Q: An asparagine sits in a loop of the target, beside a helix bearing charged and greasy side chains. That target is a bacterial DUF5615 domain-containing protein, and the binder is a nanobody, numbered sequentially along its chain.

Target sequence: MKLLFDHNLSPRLVERLVDLYPNSNHLYLMGLDQASDQVIWETAKLQDYLIVTKDSDFNELLILKGFPPKIIWIRLGNCTTKAIESLLRDNYEIILTFLQNNVMRIIALS

Starting nanobody: QVQLQESGGGLVQAGGSLRLSCAASGSTDNIDFMGWYRQAPGKQREFVAISTDEGPYYAGSVKGRFTISRDNAKNTVYLQMNSLEPEDTAVYYCNVLVGGQWYWGQGTQVTVSA

Structure prediction before any mutation:
């Protein structure tokens, strides 16, 4: 299970989560920090990533294009990278169940 | 395109040491991460160690016994494995992030006998 972190999240999440989410990535590390949401969407689809974002920007693309990719929506507001790391660690099993679900397209975490 | 070549695996008695190497070749500009995973028979592949610009990270089971290091001039990562235990028996895989893409090595067998 591998994650693609949006540019509003720290690229340090990739290295901090290598034990639970191996081979995750970040838009900055991919050279996609200036790419449109549409390019990001297609990249995540082709390379089998779950998109992790703090914004609802991908909701419109999800409606228009469906899944894959699936979306993890972080609803912590103003928060530290450590808080986001802890949230993803604490919810690992529920995210795994979400990934295996054939109907759910987005999960909100808080 | 990146090719990874692991070496240094083998048979060793419990309490012994081994040093694994992984050399990356090909399109190796801007290697972000180099690390090691392992897979024991009948088990899932698990994280061992990773070298980053902020320093090394280790799985709890190997912390204090294993040391990861990196030679950037040779695009090579090393895993010094000390105080080996039979539970460390596994195929060890190199894993590298470069050019926004992850690559896996073919693996090298480490066998620790009692």
């Amino acid at each position: 299970m591998k994650l693609l972190f949006d540019h509003n999240l720290s690229p340090r999440l990739v290295e901090r989560l290598v034990d639970l989410y191996p081979n995750s990535n970040h838009l900055y590390l991919m050279g996609l920090d200036q790419a449109s949401d549409q390019v990001i969407w297609e990249t995540a689809k082709l390379q089998d990533y779950l998109i992790v974002t703090k914004d609802s920007d991908f909701n419109e693309l999800l409606i228009l294009k469906g899944f894959p990719p699936k979306i993890i929506w972080i609803r912590l507001g103003n928060c530290t990278t450590k808080a986001i790391e802890s949230l993803l660690r604490d919810n690992y099993e529920i995210i795994l169940t979400f990934l295996q679900n054939n109907v759910m397209r987005i999960i909100a975490l808080s | 395109q990146v090719q990874l070549q692991e070496s240094g695996g083998g048979l060793v008695q419990a309490g012994g040491s081994l040093r694994l190497s992984c050399a990356a070749s090909g399109s190796t500009d801007n290697i972000d991460f180099m690390g090691w995973y392992r897979q024991a028979p009948g088990k899932q592949r698990e994280f061992v160690a990773i070298s980053t610009d902020e320093g090394p990270y280790y799985a709890g089971s190997v912390k204090g016994r294993f040391t990861i290091s990196r030679d950037n001039a040779k695009n090579t990562v090393y895993l010094q494995m000390n105080s080996l235990e039979p539970e460390d028996t596994a195929v060890y895989y190199c894993n590298v992030l470069v050019g926004g893409q992850w690559y896996w090595g073919q693996g090298t067998q480490v066998t620790v006998s009692a």

How do the two meet?

A: Every structure here, and every gain, loss or tie, is a computed estimate rather than a measurement. The nanobody's CDR3 lies along the target loop around that asparagine, Asn23. CDR1, CDR2 and the framework cover the target helix from Arg12 to Asp19. Each mutant is compared with the parent sequence, meaning the best design so far.

Q: What is the net effect on binding of Tyr57Phe with Trp102Arg?

A: A large predicted loss. In the parent, Tyr57 in CDR2 hydrogen-bonds to target Glu15, while Trp102 in CDR3 rests on target Asn23 and bonds to the backbone there and at Ser24. The mutant gives up a hydroxyl and a broad ring together, and has no reliable pose.

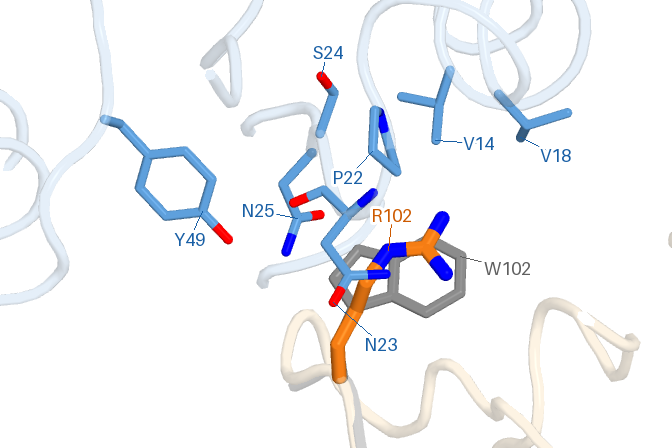
Trp102Arg near target Asn23 and Ser24, with the old side chain gray, the new one orange and target residues blue. These views use one predicted model apiece and draw its polar contacts as dashes; only those that persist from model to model count as bonds in the text.

Q: Does Asn95Tyr with Gly100Gln give the target a stronger partner?

A: No, a far weaker one is predicted. Both positions are in CDR3, where Asn95 hydrogen-bonds to target Asn23 and the Gly100 backbone to target Asn25. Added bulk might disturb either contact, but the mutant's placement is too uncertain to tell.

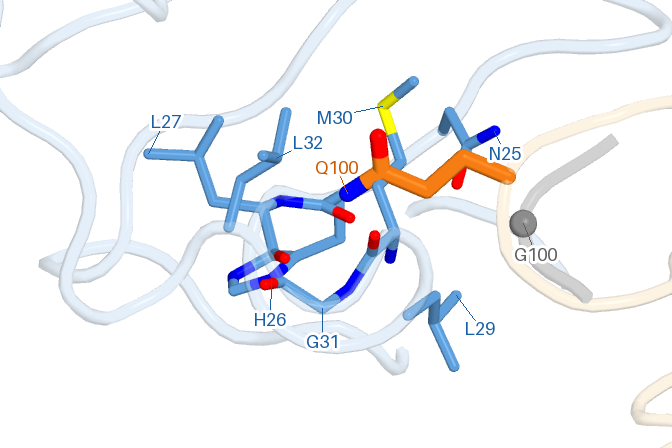
Gly100Gln near target Asn25 and Leu29.

Q: How is binding affected by Gln101Thr with Trp102Thr?

A: Very negatively, in the model, with no dependable pose. The parent's Gln101, in CDR3, hydrogen-bonds to target Gln47. Short threonines may neither reach that far nor cover Asn23 as tryptophan does.

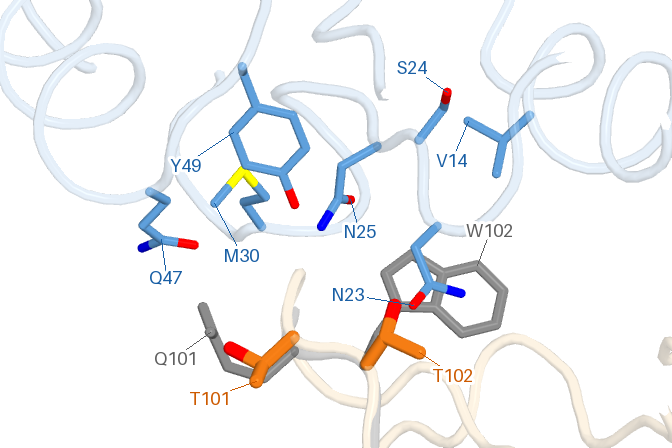
Gln101Thr and Trp102Thr near target Asn23 and Gln47.

Q: What is the net effect of Asn95Tyr with Gln101Arg?

A: A large computed loss. Two amides that bond to target Asn23 and Gln47 give way to bigger side chains. The complex is no longer well defined, and either mutation could be responsible.

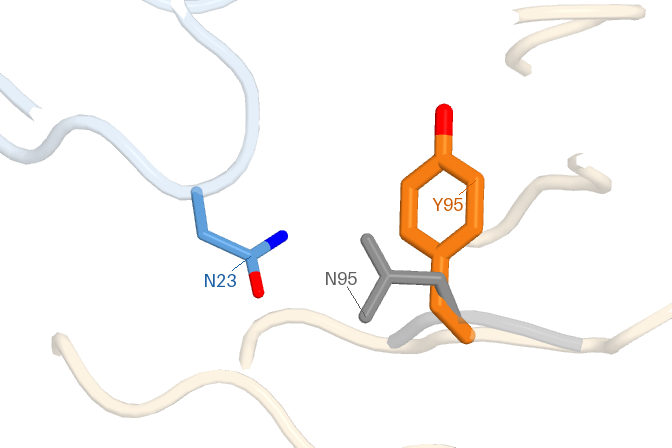
Asn95Tyr near target Asn23.

Q: Does Asp32Ser with Phe33Asn make a stronger partner?

A: No, it is predicted to be much weaker, with no settled position. In CDR1, Asp32 only grazes target Leu29, whereas Phe33 lies against Val14, Glu15 and Leu29. Putting a small polar group on that largely greasy patch is a plausible cause, though it isn't tested alone.

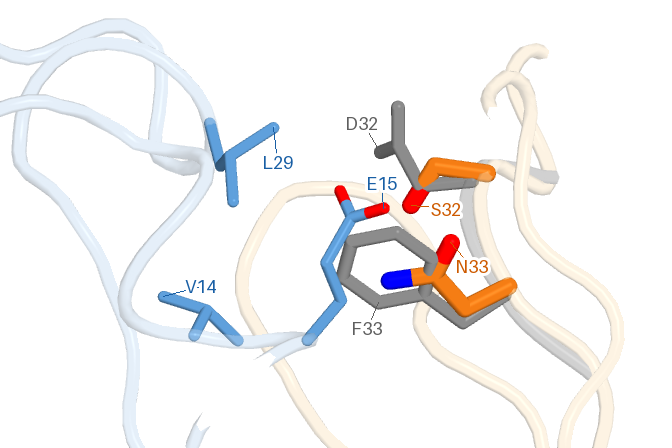
Asp32Ser and Phe33Asn near target Val14, Glu15 and Leu29.

Q: How is binding affected by Leu97Tyr with Trp102Phe?

A: It is predicted to drop sharply. Leu97, in CDR3, just brushes target Asn25 and Leu29, and tyrosine adds bulk there. Phenylalanine keeps a ring at 102 but lacks tryptophan's hydrogen-bonding NH. No trustworthy pose emerges to show which matters.

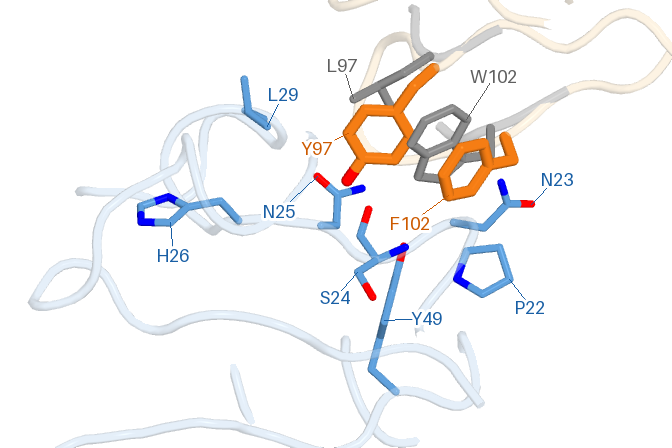
Leu97Tyr and Trp102Phe near target Asn23, Asn25 and Leu29.

Q: What is the net result of Leu97Val with Gln101Tyr?

A: A large modelled loss, and the pose is uncertain. Valine shortens a side chain that already hardly reaches target Leu29, while tyrosine replaces the amide that bonds to target Gln47.

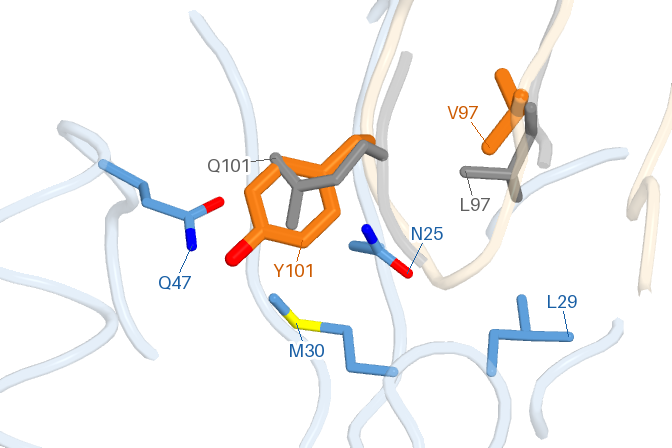
Leu97Val and Gln101Tyr near target Leu29 and Gln47.

Q: Does the target get a stronger partner from Asp53Tyr with Asn95Leu?

A: No, a much weaker one by prediction, without a clear binding mode. Asp53, in CDR2, forms a salt bridge with target Arg12, though it also sits near the like-charged Glu15. Tyrosine cannot keep that bridge, and leucine's side chain cannot hydrogen-bond to Asn23.

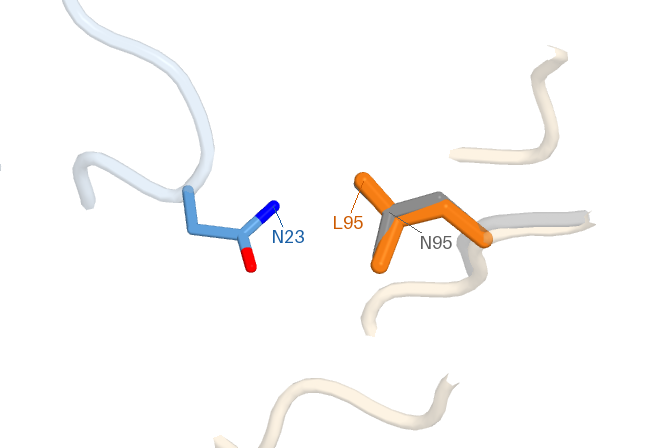
Asn95Leu near target Asn23.

Q: How is binding affected by Asp32Arg alone?

A: Very negatively, as computed, and the mutant has no reliable placement. This reverses a charge in CDR1, but the aspartate's faint contact with target Leu29 doesn't explain so large an effect.

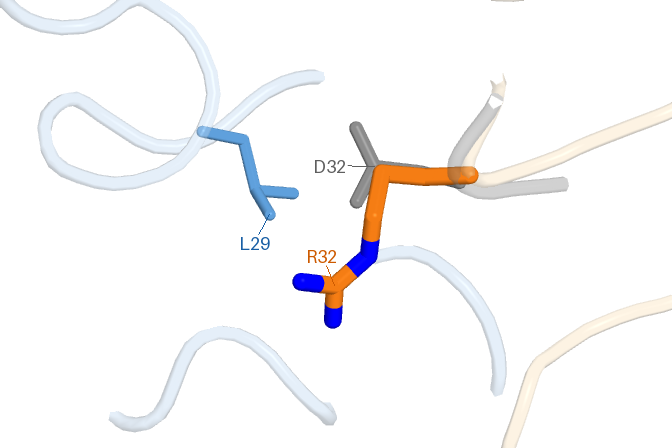
Asp32Arg near target Leu29.

Q: What is the net effect of Gly100Asp?

A: A large predicted loss from this one mutation, with no firm pose. Gly100 bonds to target Asn25 through its backbone. Glycine allows close approaches and unusual backbone angles, so a side chain may crowd the site or reshape CDR3.

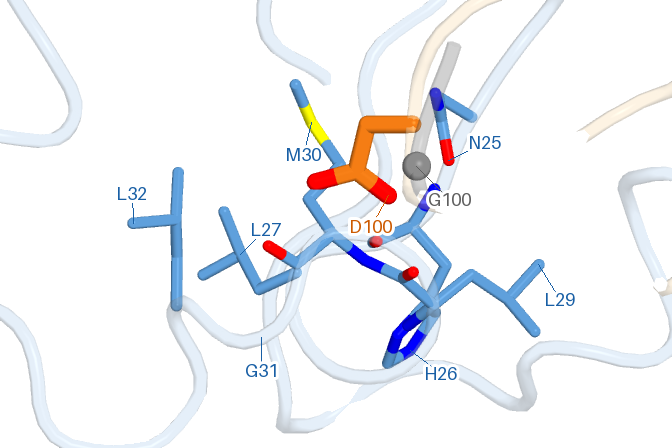
Gly100Asp near target Asn25 and Leu29.

Q: Does Pro56Thr with Gln101Asp make a stronger partner?

A: No, a far weaker one is expected, and its position is unresolved. Pro56 has no lasting contact with the target, though it may stiffen CDR2. Aspartate at 101 is charged and shorter than the glutamine that reaches target Gln47.

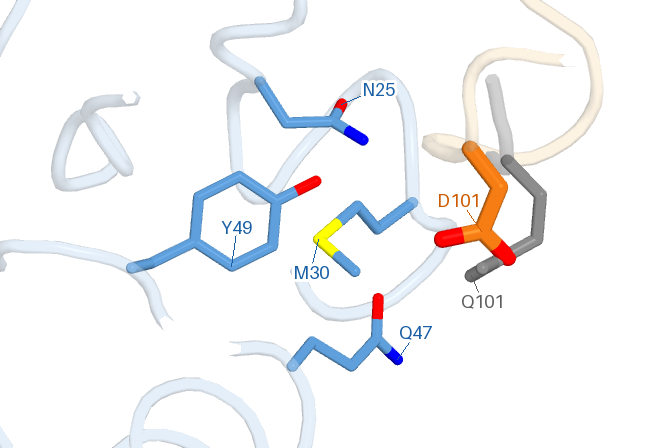
Gln101Asp near target Asn25 and Gln47.

Q: How is binding affected by Asp32Arg with Leu97Met?

A: Positively, in the prediction, and this becomes the parent sequence. Both new side chains pack against target Leu29, which the old ones only skim. The gain comes even though Arg32 lies near the like-charged target Arg12 and Tyr57 loses its bond to Glu15. Since Asp32Arg alone fares badly, Met97 makes the difference in this pairing, perhaps because its flexible chain settles against Leu29.

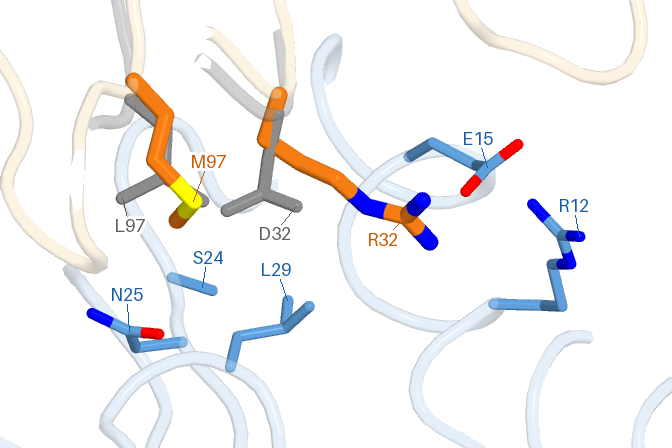
Asp32Arg and Leu97Met near target Arg12 and Leu29.

Q: What is the net effect of Tyr57Lys on that parent?

A: A predicted gain, so it is carried forward. Tyrosine and lysine both lie against target Glu15, so the contacts don't explain it. A positive charge near that acidic side chain may help.

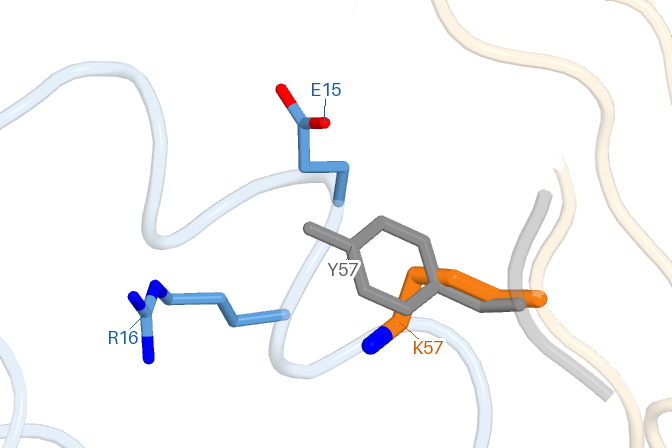
Tyr57Lys near target Glu15 and Arg16.

Q: Does Glu54Trp with Asn95His give the target a stronger partner?

A: Yes, a stronger one is predicted, and both mutations join the parent sequence. In CDR2, Glu54 salt-bridges to target Arg12 but sits near the like-charged Glu15. Trp54 gives up the bridge, removes that repulsion and packs on both. His95 trades the bond to target Asn23 for packing on Pro22 and a bond to its backbone.

Elsewhere, Phe33 regains target Leu29 and Gln101 regains Gln47. Arg32 stops packing on Leu29, Thr52 loses its bond to Glu15, and Trp102 loses its bond to the Asn23 backbone. Neither mutation can be credited alone.

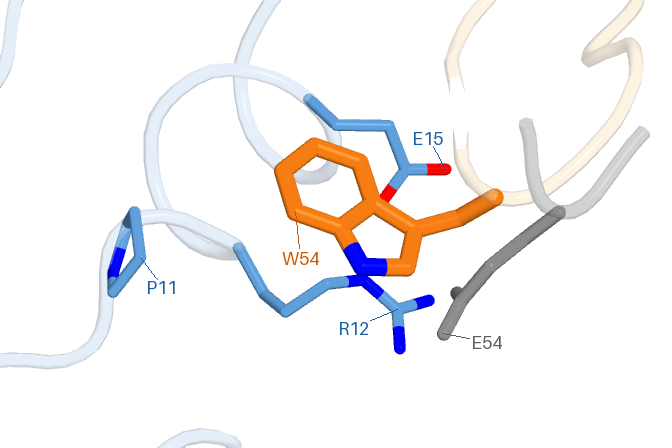
Glu54Trp near target Pro11, Arg12 and Glu15.

Q: How is binding affected by Phe33Ile with His95Trp?

A: Very negatively, by the model's estimate, with no credible pose. Isoleucine is still greasy but may cover target Val14 and Leu29 less well than a ring. Tryptophan may be too big for histidine's place against Pro22.

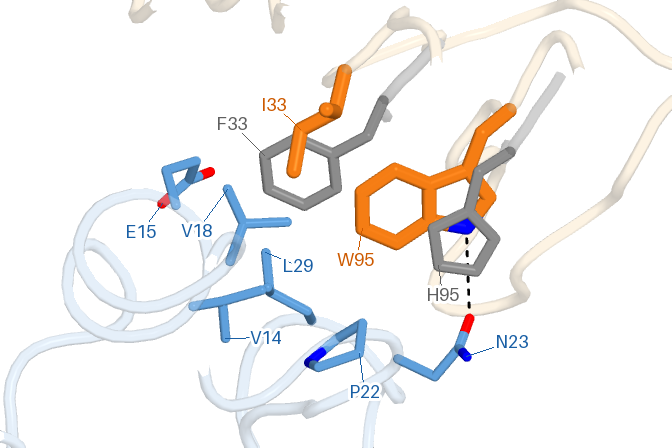
Phe33Ile and His95Trp near target Val14, Pro22 and Leu29.

Q: What is the net effect of Ile50Leu with Gly100Glu?

A: A large computed loss, with the complex poorly defined. Ile50, in CDR2, rests on target Val18, and leucine shifts its branch point. Glutamate at 100 resembles the aspartate that is harmful alone, making it the likelier cause.

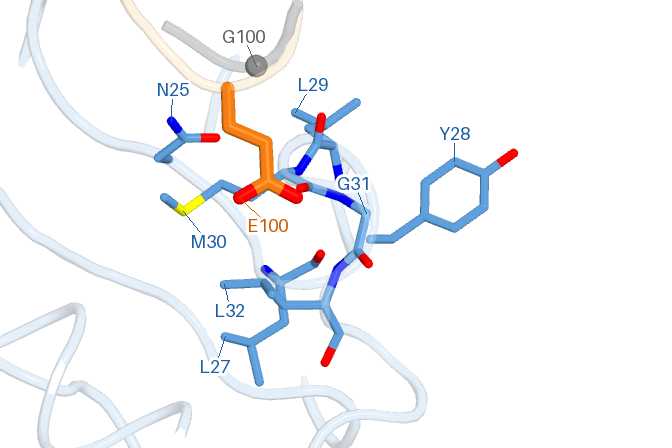
Gly100Glu near target Asn25 and Leu29.

Q: Does Lys57Asn with Gly100Glu make a stronger partner?

A: No, a much weaker one is predicted, with no convincing pose. In the current parent, Lys57 bonds to the target backbone at Glu15 and Arg16 and packs on Val18, despite the like-charged Arg89 nearby. Asparagine may be too short for that, but the accompanying loss of Gly100 obscures its effect.

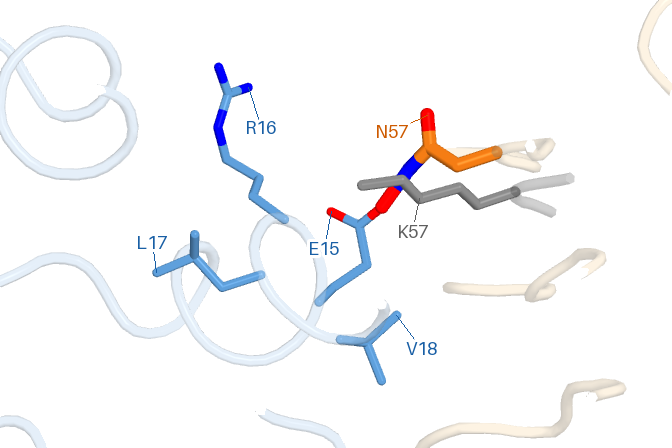
Lys57Asn near target Glu15, Arg16 and Val18.

Q: Which design comes out best overall?

A: The one carrying Asp32Arg, Glu54Trp, Tyr57Lys, Asn95His and Leu97Met. It is predicted to bind far better than the start, and its interface is modelled with confidence.

Final sequence: QVQLQESGGGLVQAGGSLRLSCAASGSTDNIRFMGWYRQAPGKQREFVAISTDWGPKYAGSVKGRFTISRDNAKNTVYLQMNSLEPEDTAVYYCHVMVGGQWYWGQGTQVTVSA

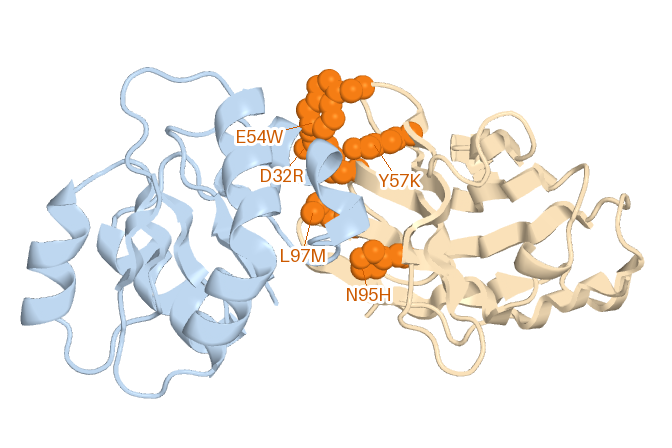
The final complex, with the target pale blue, the nanobody pale orange and the changed side chains as orange spheres.

Q: What does this target want from a binder?

A: Along the target helix, the predictions favor broad, mostly nonpolar cover: Phe33 on Val14 and Leu29, Phe47 and Ile50 on Val18, and Trp54 across Arg12 and Glu15. They also favor a long, positive Lys57 reaching the helix backbone, and a flexible Met97 on Leu29. Framework Tyr37 adds a bond to the target's Val18 backbone.

Along the target loop, they favor well-fitted hydrogen-bonding groups: His95 at Pro22, Trp102 and framework Trp104 around Asn23, the Gly100 backbone at Asn25, and Gln101 reaching nearby Gln47.

They disfavor Arg32 without Met97, and replacing Gly100. Every mutant that replaces Phe33, Gln101 or Trp102, or puts tyrosine, leucine or tryptophan at 95, is also predicted to be far worse, though each carries a second mutation that may share the blame.